Side-chain changes in a nanobody against a Pirellulaceae protein

The target was a signal peptide and transmembrane protein from Pirellulaceae, possibly a single domain of it: MWQFQDFAAPTPGAARDQSAGQCYTAHWNADGHDWVCHTAGGSNGISFGDPDGSLHVSLLPVGDDTLPVATEQSIRGDVWNVTLPQGDSQYSLRLALRVIEATETRLVIEPTLSIQTLLLDTHPTLDLTALGDCGAIFDEGDTLGDGSPPISTVKLHGETGSIAVLLAPTDAPFTTDLRREGHLQLRLFGEFLEKGVIRKARPWIVLDRSKQGISESELQAYLKRLGETPLPLTA

The starting binder was a nanobody of 115 residues: QVQLQESGGGLVQPGGSLRLSCAASGSDDILLFSGWYRQPPGKQREWVATIYSFGVPYYADSVKGRFAISRDNAKNTVYLQMNDLKPEDTAVYYCNAKGRFSSSWGQGTQVTVSS

Backbone model:
């Protein structure tokens, strides 16, 4: 279950050097391993993964853009919710981060991202990113990494583990694969967003700390489950 | 690519303190997090602490309550305050930083805790 994490007092002798109290954090303990997430919005985006950063995924603004400032979090069952109202930004963002599966070695999460704007001419974008360790490589499977749209899965595997992103047919055609050597980068949205219209993206993300990684059969099983999971909004 | 310069290592008696510094330069990439790893003699490199961009710190169990990680955004520098040092803290300490597009390691700084 997600739990809020208040910052414990700093270790004696340490100075804390930022705007404390504006960062929203939660963790999920699975068999003694903490999976963590946090954000304040802004240029550093939203982060998920291991506490040490060895398996780490970010949702980042693109170019000169910034995410709106995060103003509220809540936990409802297996879902961590964060609200990032538009303010002076190009769009508002809401994140609902649901845990599909969590063990000491594996986390499967469903970030549902909802954007909306009060502006008349916007093309919001958001990057889902991960950096692998030195020598991390993408799968060379038939549908993975070949650049042919729509792409249903992307997997990056290295010494510290594996990260995979799964895209249902409702997301894959609207997601741009911008991967580079050792760098997972998937651009979400980017189409014209009409004022007042809500647009959603709902990838699944698999983080795996094991040396075995995530098998092709596991990826296909997750992709099937994702395709059978109803969208949270009926439009 | 981000360049990392560690400093602050040295020889200290048990129970003493040291402060390590890691200055980052050479890139406009936004740093998402920075951290410290250590390699004790004859052992594998192990994680010590990580600080995320908003000042959110995480620690390995072996150093909780004794070590503190912090950052100074104006100096683009990450610090590791090491208190109540023990002989088992003897290691080469490596700084690591991860940005949006690159990851970098420092060259390491030796910490020796000896009576």
């Amino acid at each position: 279950m997600w739990q809020f994490q208040d910052f414990a007092a700093p270790t004696p002798g340490a100075a804390r050097d930022q705007s404390a109290g504006q960062c929203y954090t939660a963790h999920w303990n699975a068999d003694g391993h903490d999976w963590v997430c946090h954000t304040a919005g802004g240029s550093n985006g939203i982060s998920f993964g291991d506490p040490d950063g060895s398996l780490h995924v970010s949702l980042l603004p693109v170019g000169d853009d910034t995410l709106p400032v995060a103003t509220e979090q809540s936990i409802r069952g297996d879902v961590w919710n964060v609200t990032l109202p538009q303010g002076d930004s190009q769009y508002s963002l809401r994140l609902a981060l649901r845990v599909i599966e969590a063990t000491e070695t594996r986390l499967v999460i469903e970030p549902t991202l909802s954007i909306q704007t009060l502006l008349l001419d916007t093309h919001p974008t958001l990057d889902l990113t991960a950096l692998g360790d030195c020598g991390a490589i993408f799968d060379e499977g038939d549908t993975l990494g070949d650049g042919s749209p729509p792409i249903s899965t992307v997997k990056l595997h290295g010494e510290t583990g594996s990260i995979a992103v799964l895209l249902a047919p409702t997301d894959a055609p609207f997601t741009t694969d911008l991967r580079r050597e050792g760098h997972l980068q998937l651009r979400l949205f980017g189409e014209f967003l009409e004022k007042g219209v809500i647009r959603k993206a709902r990838p699944w993300i698999v983080l795996d700390r094991s040396k075995q990684g995530i098998s092709e059969s596991e990826l296909q099983a997750y992709l099937k489950r994702l395709g059978e999971t109803p969208l949270p909004l009926t439009a | 690519q981000v360049q990392l310069q560690e400093s602050g290592g040295g020889l200290v008696q048990p129970g003493g303190s040291l402060r390590l510094s890691c200055a980052a330069s050479g890139s406009d990439d936004i740093l998402l997090f920075s951290g410290w790893y250590r390699q004790p003699p004859g052992k594998q490199r192990e994680w010590v602490a990580t600080i995320y961009s908003f000042g959110v710190p995480y620690y390995a169990d072996s150093v909780k309550g004794r070590f503190a990680i912090s950052r100074d955004n104006a100096k683009n520098t990450v610090y590791l305050q090491m208190n109540d040092l023990k002989p088992e803290d003897t290691a080469v300490y490596y700084c690591n930083a991860k940005g949006r597009f690159s990851s970098s390691w420092g060259q390491g700084t030796q910490v020796t805790v000896s009576s």

The site combined target strands, bearing V36, H38, H56, L60 and L131, with loops that included S43, N44 and the stretch from D50 to G53. Binder CDR2 lay across H38 and the flanking loops, CDR1 met H56, and CDR3 reached L60 and L131. Numbering is sequential along each chain and follows no antibody scheme.

All structures, and all verdicts on whether binding rose, fell or held, came from computation rather than measurement. Each variant was made from and compared with the template, the best design so far.

The first variant carried F101→R in CDR3, where the phenylalanine had grazed target L131 and H183. Predicted affinity fell sharply, and no reliable bound arrangement emerged. So light a contact hardly explains the loss, although a positive charge may have been unwelcome near target L131 and R180.

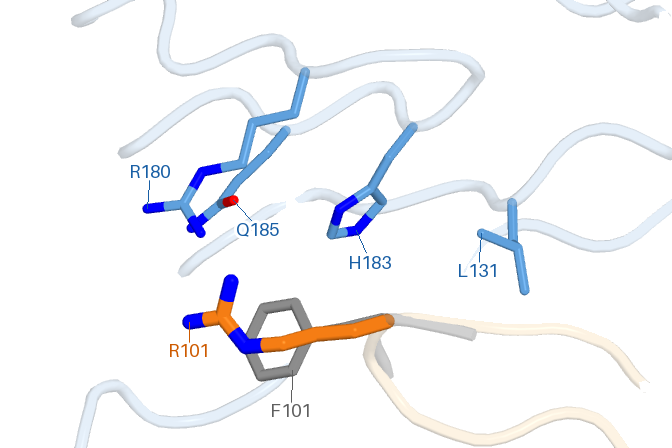
F101→R near target L131, R180 and H183, with the old side chain gray, the new one orange and target residues blue. These views use one predicted model apiece and draw its polar contacts as dashes; the text goes by what most predictions agree on, which may be fewer bonds.

Another variant combined F33→I in CDR1, T50→I in CDR2 and S103→H in CDR3. F33 had rested against target G53 and H56, T50 had hydrogen-bonded to the backbone of D52, and S103 had brushed L131. The combination was predicted to be severely damaging, and the complex could not be modelled with confidence. Isoleucine lacks the hydroxyl that T50 used for its bond, a plausible cost, but no single change could be blamed.

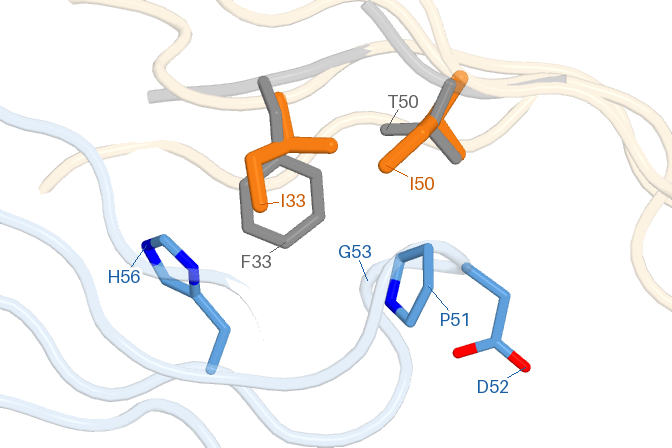
T50→I and F33→I beside target P51, D52, G53 and H56.

Y58→Q replaced a CDR2 ring that lay against target V36, H38 and P51. The change was predicted to be tolerated, without gain, and the template was kept. Glutamine still touched P51 and hydrogen-bonded to target Q5, while the binder shifted: its Y52 exchanged bonds to the backbone of D50, P51 and G53 for bonds to that of N44 and G45. The new contacts apparently offset the lost ones.

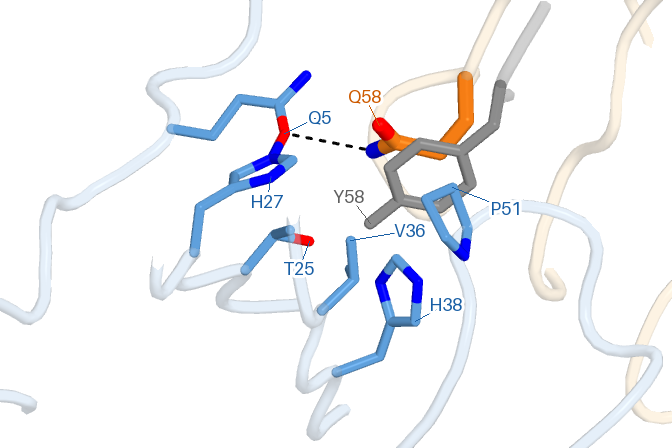
Y58→Q among target Q5, V36, H38 and P51.

In CDR2, F54→P removed a large ring that touched target C23, T39, A40 and N44. Predicted affinity increased, and this variant became the template. Proline retained only C23 and N44, while binder S53 eased away from N44 and Y58 from H38. The contacts therefore did not explain the gain. Proline restricts the backbone and may have steadied the loop, or its smaller size may have fitted better.

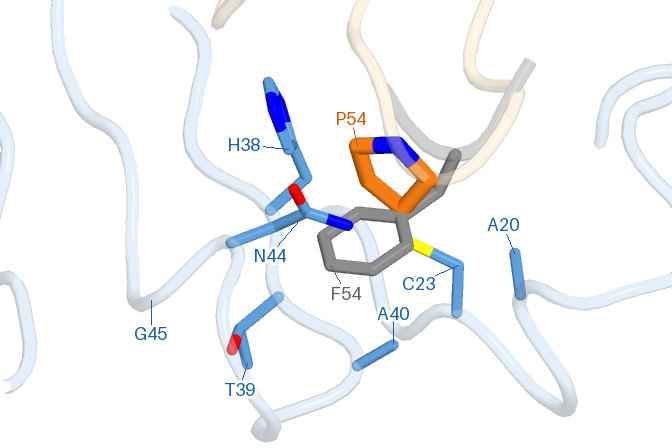
F54→P beside target C23, T39, A40 and N44.

R100→E reversed a charge in CDR3, where the arginine had lain against target L60 and hydrogen-bonded to the backbone of S43. This variant was a poorer predicted binder and was set aside. Glutamate kept the L60 contact, and its backbone bonded to target H183, but the S43 bond was gone and the carboxylate sat near target D127. The lost bond and repulsion between like charges probably both contributed.

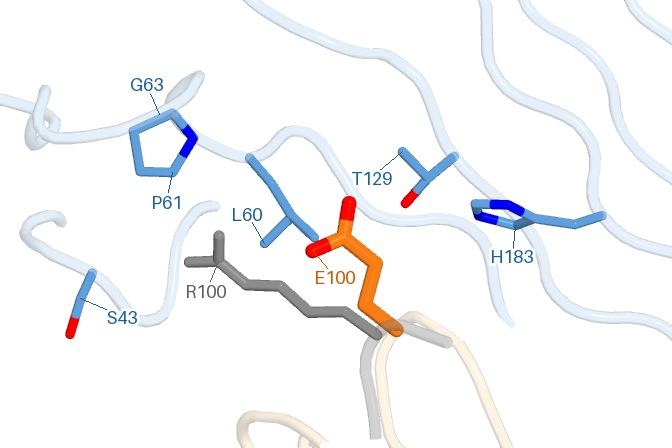
R100→E near target S43, L60 and H183.

The same R100→E was then joined by I30→R in CDR1 and F101→Y in CDR3. Besides the contacts of R100 with target L60 and S43, I30 had just reached N44, and F101 in this template leaned on R180. Predicted affinity rose, and all three changes passed into the template. R30 hydrogen-bonded to the backbone of target S43 and P61, Y101 touched both R180 and H183, and E100 sat as it had alone, still near D127. Since R100→E alone was predicted to be damaging, the benefit presumably came from one or both companions, or from the combination. R30 may have taken over the hold on S43 that R100 gave up.

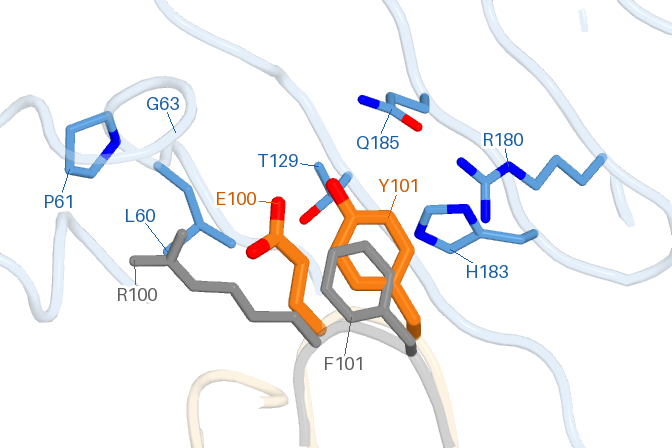
R100→E and F101→Y near target L60, R180 and H183.

S53→G removed a small CDR2 side chain that only skimmed target N44. Predicted affinity was essentially unchanged, and serine was retained. Glycine skimmed N44 too, although binder T50 fitted less closely against D52. The serine side chain seemed to contribute little in this template.

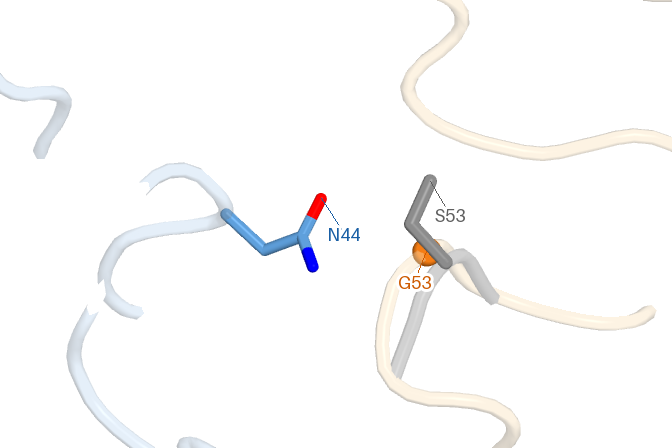
S53→G beside target N44.

Y52→F deleted the hydroxyl of a CDR2 tyrosine that lay against target H38 and H56 and hydrogen-bonded to the backbone of D50, P51 and G53. The change was predicted to be tolerated but brought no advantage, so tyrosine stayed. Phenylalanine touched both histidines as well as P51 and G53, and binder Y58 regained H38. The hydrogen bonds were apparently dispensable, perhaps because polar groups give up bonds to water when they form an interface.

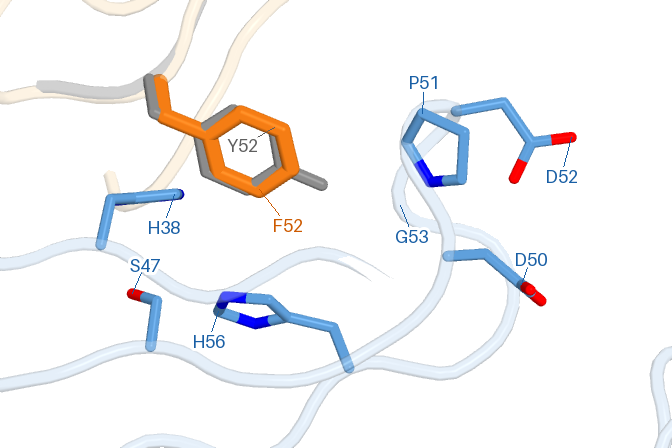
Y52→F among target H38, H56 and the D50 to G53 loop.

In CDR1, R30→Y replaced the arginine that rested on target P61 and bonded to the backbone of S43 and P61. Predicted affinity decreased, and the template kept R30. Tyrosine instead touched and hydrogen-bonded to target N44. A long, flexible arginine can donate hydrogen bonds to separate backbone carbonyls, which probably suited this spot better than a rigid ring with one hydroxyl.

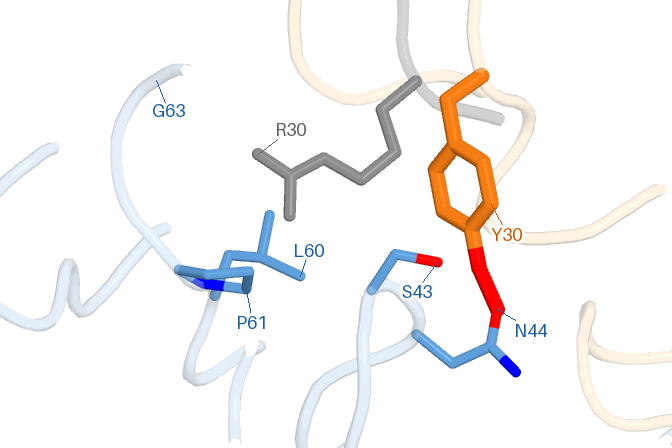
R30→Y near target S43, N44 and P61.

The neighboring change, L31→I, altered a CDR1 residue with no persistent target contact. It was predicted to be neutral and was not adopted. Isoleucine also stayed clear of the target, so a swap between similar hydrophobic side chains presumably had little to affect.

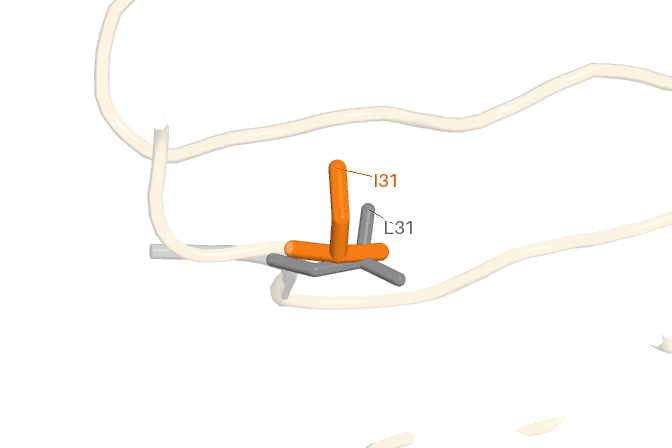
L31→I, with no target residue near enough to be drawn.

P54→H exchanged the CDR2 proline, which touched target C23 and N44, for an aromatic, polar ring. Predicted affinity fell, and proline remained. Histidine added contacts with T39 and A40 and a hydrogen bond to the backbone of G45, while binder Y101 lost R180. Like phenylalanine, it touched more of the target than proline yet fared worse, suggesting that compactness or backbone restraint mattered more here than contact area.

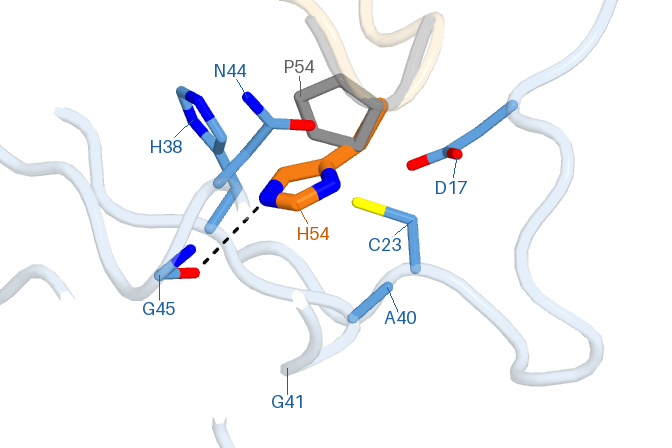
P54→H beside target C23, A40, N44 and G45.

F33→L shrank the CDR1 side chain that lay against target G53 and H56. This was predicted to be advantageous, and the variant became the template. Leucine kept only H56. Binder K98 moved its hydrogen bond from the backbone of target L131 to that of G53, and Y101 lost R180. The smaller side chain may have opened the way to G53 for the lysine, though this trade of contacts did not clearly account for the gain.

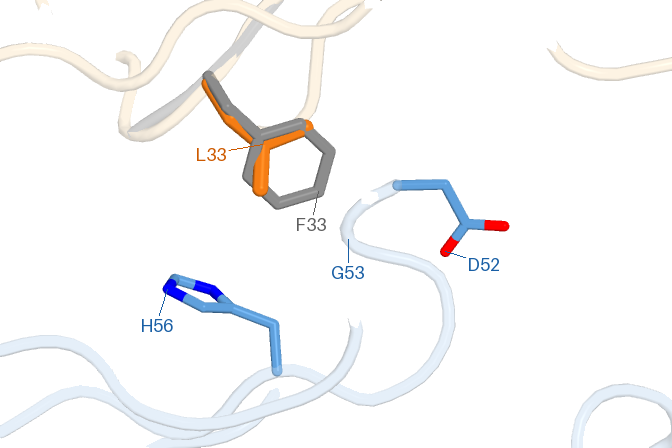
F33→L beside target D52, G53 and H56.

Y52→I put a branched aliphatic residue in place of the CDR2 ring that met target H38 and H56 and bonded to the D50 to G53 loop. The result was a poorer predicted binder, and tyrosine was retained. Isoleucine reached only H38, and binder V56 lost T25, although framework Y37 gained a bond to the backbone of target D52. Because phenylalanine had been tolerated without the hydroxyl, the loss most likely reflected the missing ring and its reach to H56.

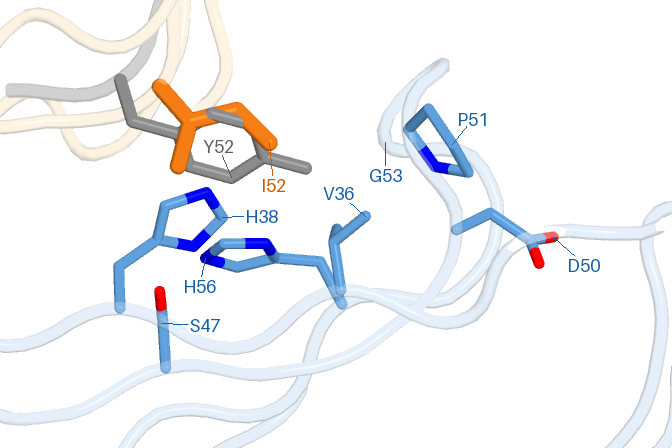
Y52→I among target H38, P51, G53 and H56.

V56→E introduced a charge in CDR2, where valine nestled against target C23, T25 and H38. Predicted affinity dropped steeply, and no dependable binding geometry was found. A longer side chain with a carboxylate would probably be hard to bury in this snug patch, which offered no lysine or arginine to pair with it.

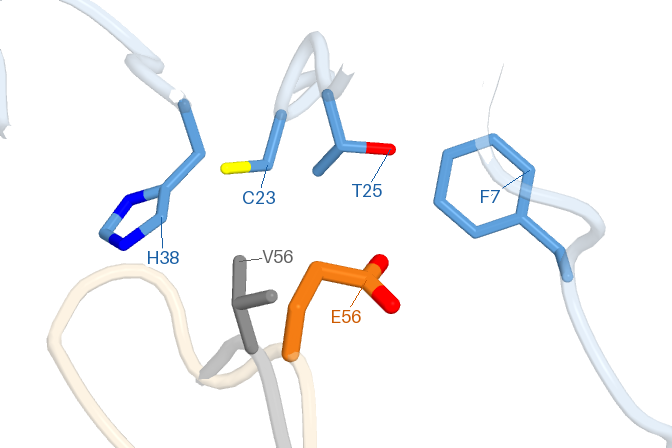
V56→E, laid onto the template's pose, near target F7, C23, T25 and H38.

A further variant combined L33→F in CDR1 with G55→D and Y58→M in CDR2. L33 had touched target H56, G55 had made no lasting contact, and Y58 had covered V36 and P51. This was a far poorer predicted binder, with no trustworthy model of the complex, and was discarded. Earlier templates had accommodated F33, so its return seemed insufficient to explain so large a loss. Aspartate may have disturbed a turn that needed glycine, or methionine may have fitted badly, but the effects were not separated.

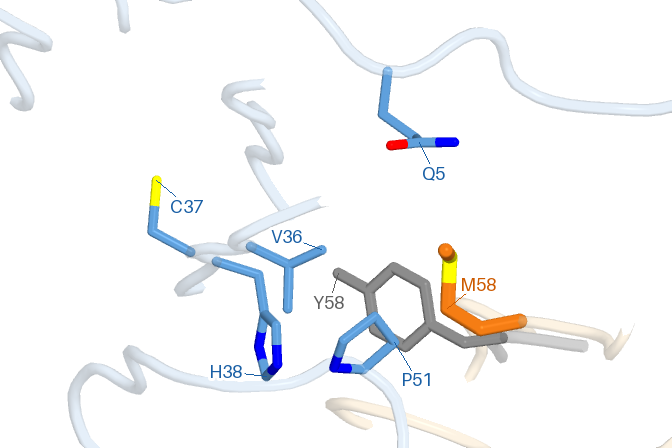
Y58→M, laid onto the template's pose, near target V36, H38 and P51.

The best design overall carried I30→R, F33→L, F54→P, R100→E and F101→Y. It was a far better predicted binder than the starting nanobody, and its interface was modelled with confidence.

Its sequence was: QVQLQESGGGLVQPGGSLRLSCAASGSDDRLLLSGWYRQPPGKQREWVATIYSPGVPYYADSVKGRFAISRDNAKNTVYLQMNDLKPEDTAVYYCNAKGEYSSSWGQGTQVTVSS

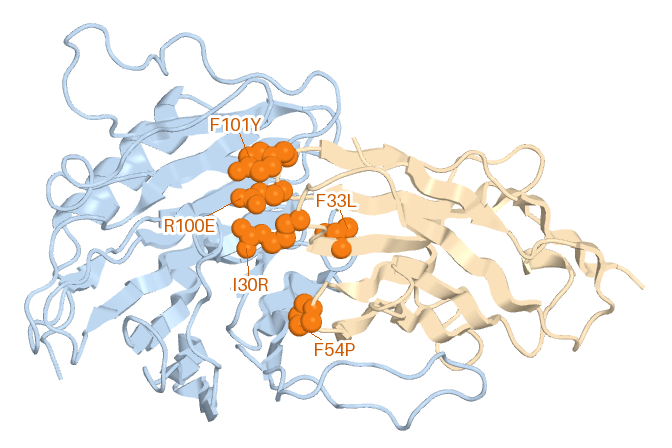
The whole final complex, with the target pale blue, the binder pale orange and side chains that differ from the start as orange spheres.

For this target, the predictions favored an interface centered on CDR2: an aromatic ring at binder position 52 against target H38 and H56, a compact proline at 54 beside C23 and N44, and a small hydrophobic valine at 56 against C23, T25 and H38. Binder W47, T50 and Y58 lay along target P51 and D52, with glutamine an acceptable alternative at 58. In CDR1 they favored arginine at 30, reaching the backbone of target S43 and P61, and leucine at 33 against H56. In CDR3, K98 bonded to target G53 and an aromatic residue at 101 met H183, while glutamate at 100 was supported only alongside R30 and Y101. Binder positions 31 and 53 accepted the modest changes tried.

The predictions argued against glutamate at 56, arginine at 101, isoleucine at 52, tyrosine at 30, larger rings at 54 and glutamate at 100 on its own. They favored a suitable shape and charge at each position over simply touching more of the target.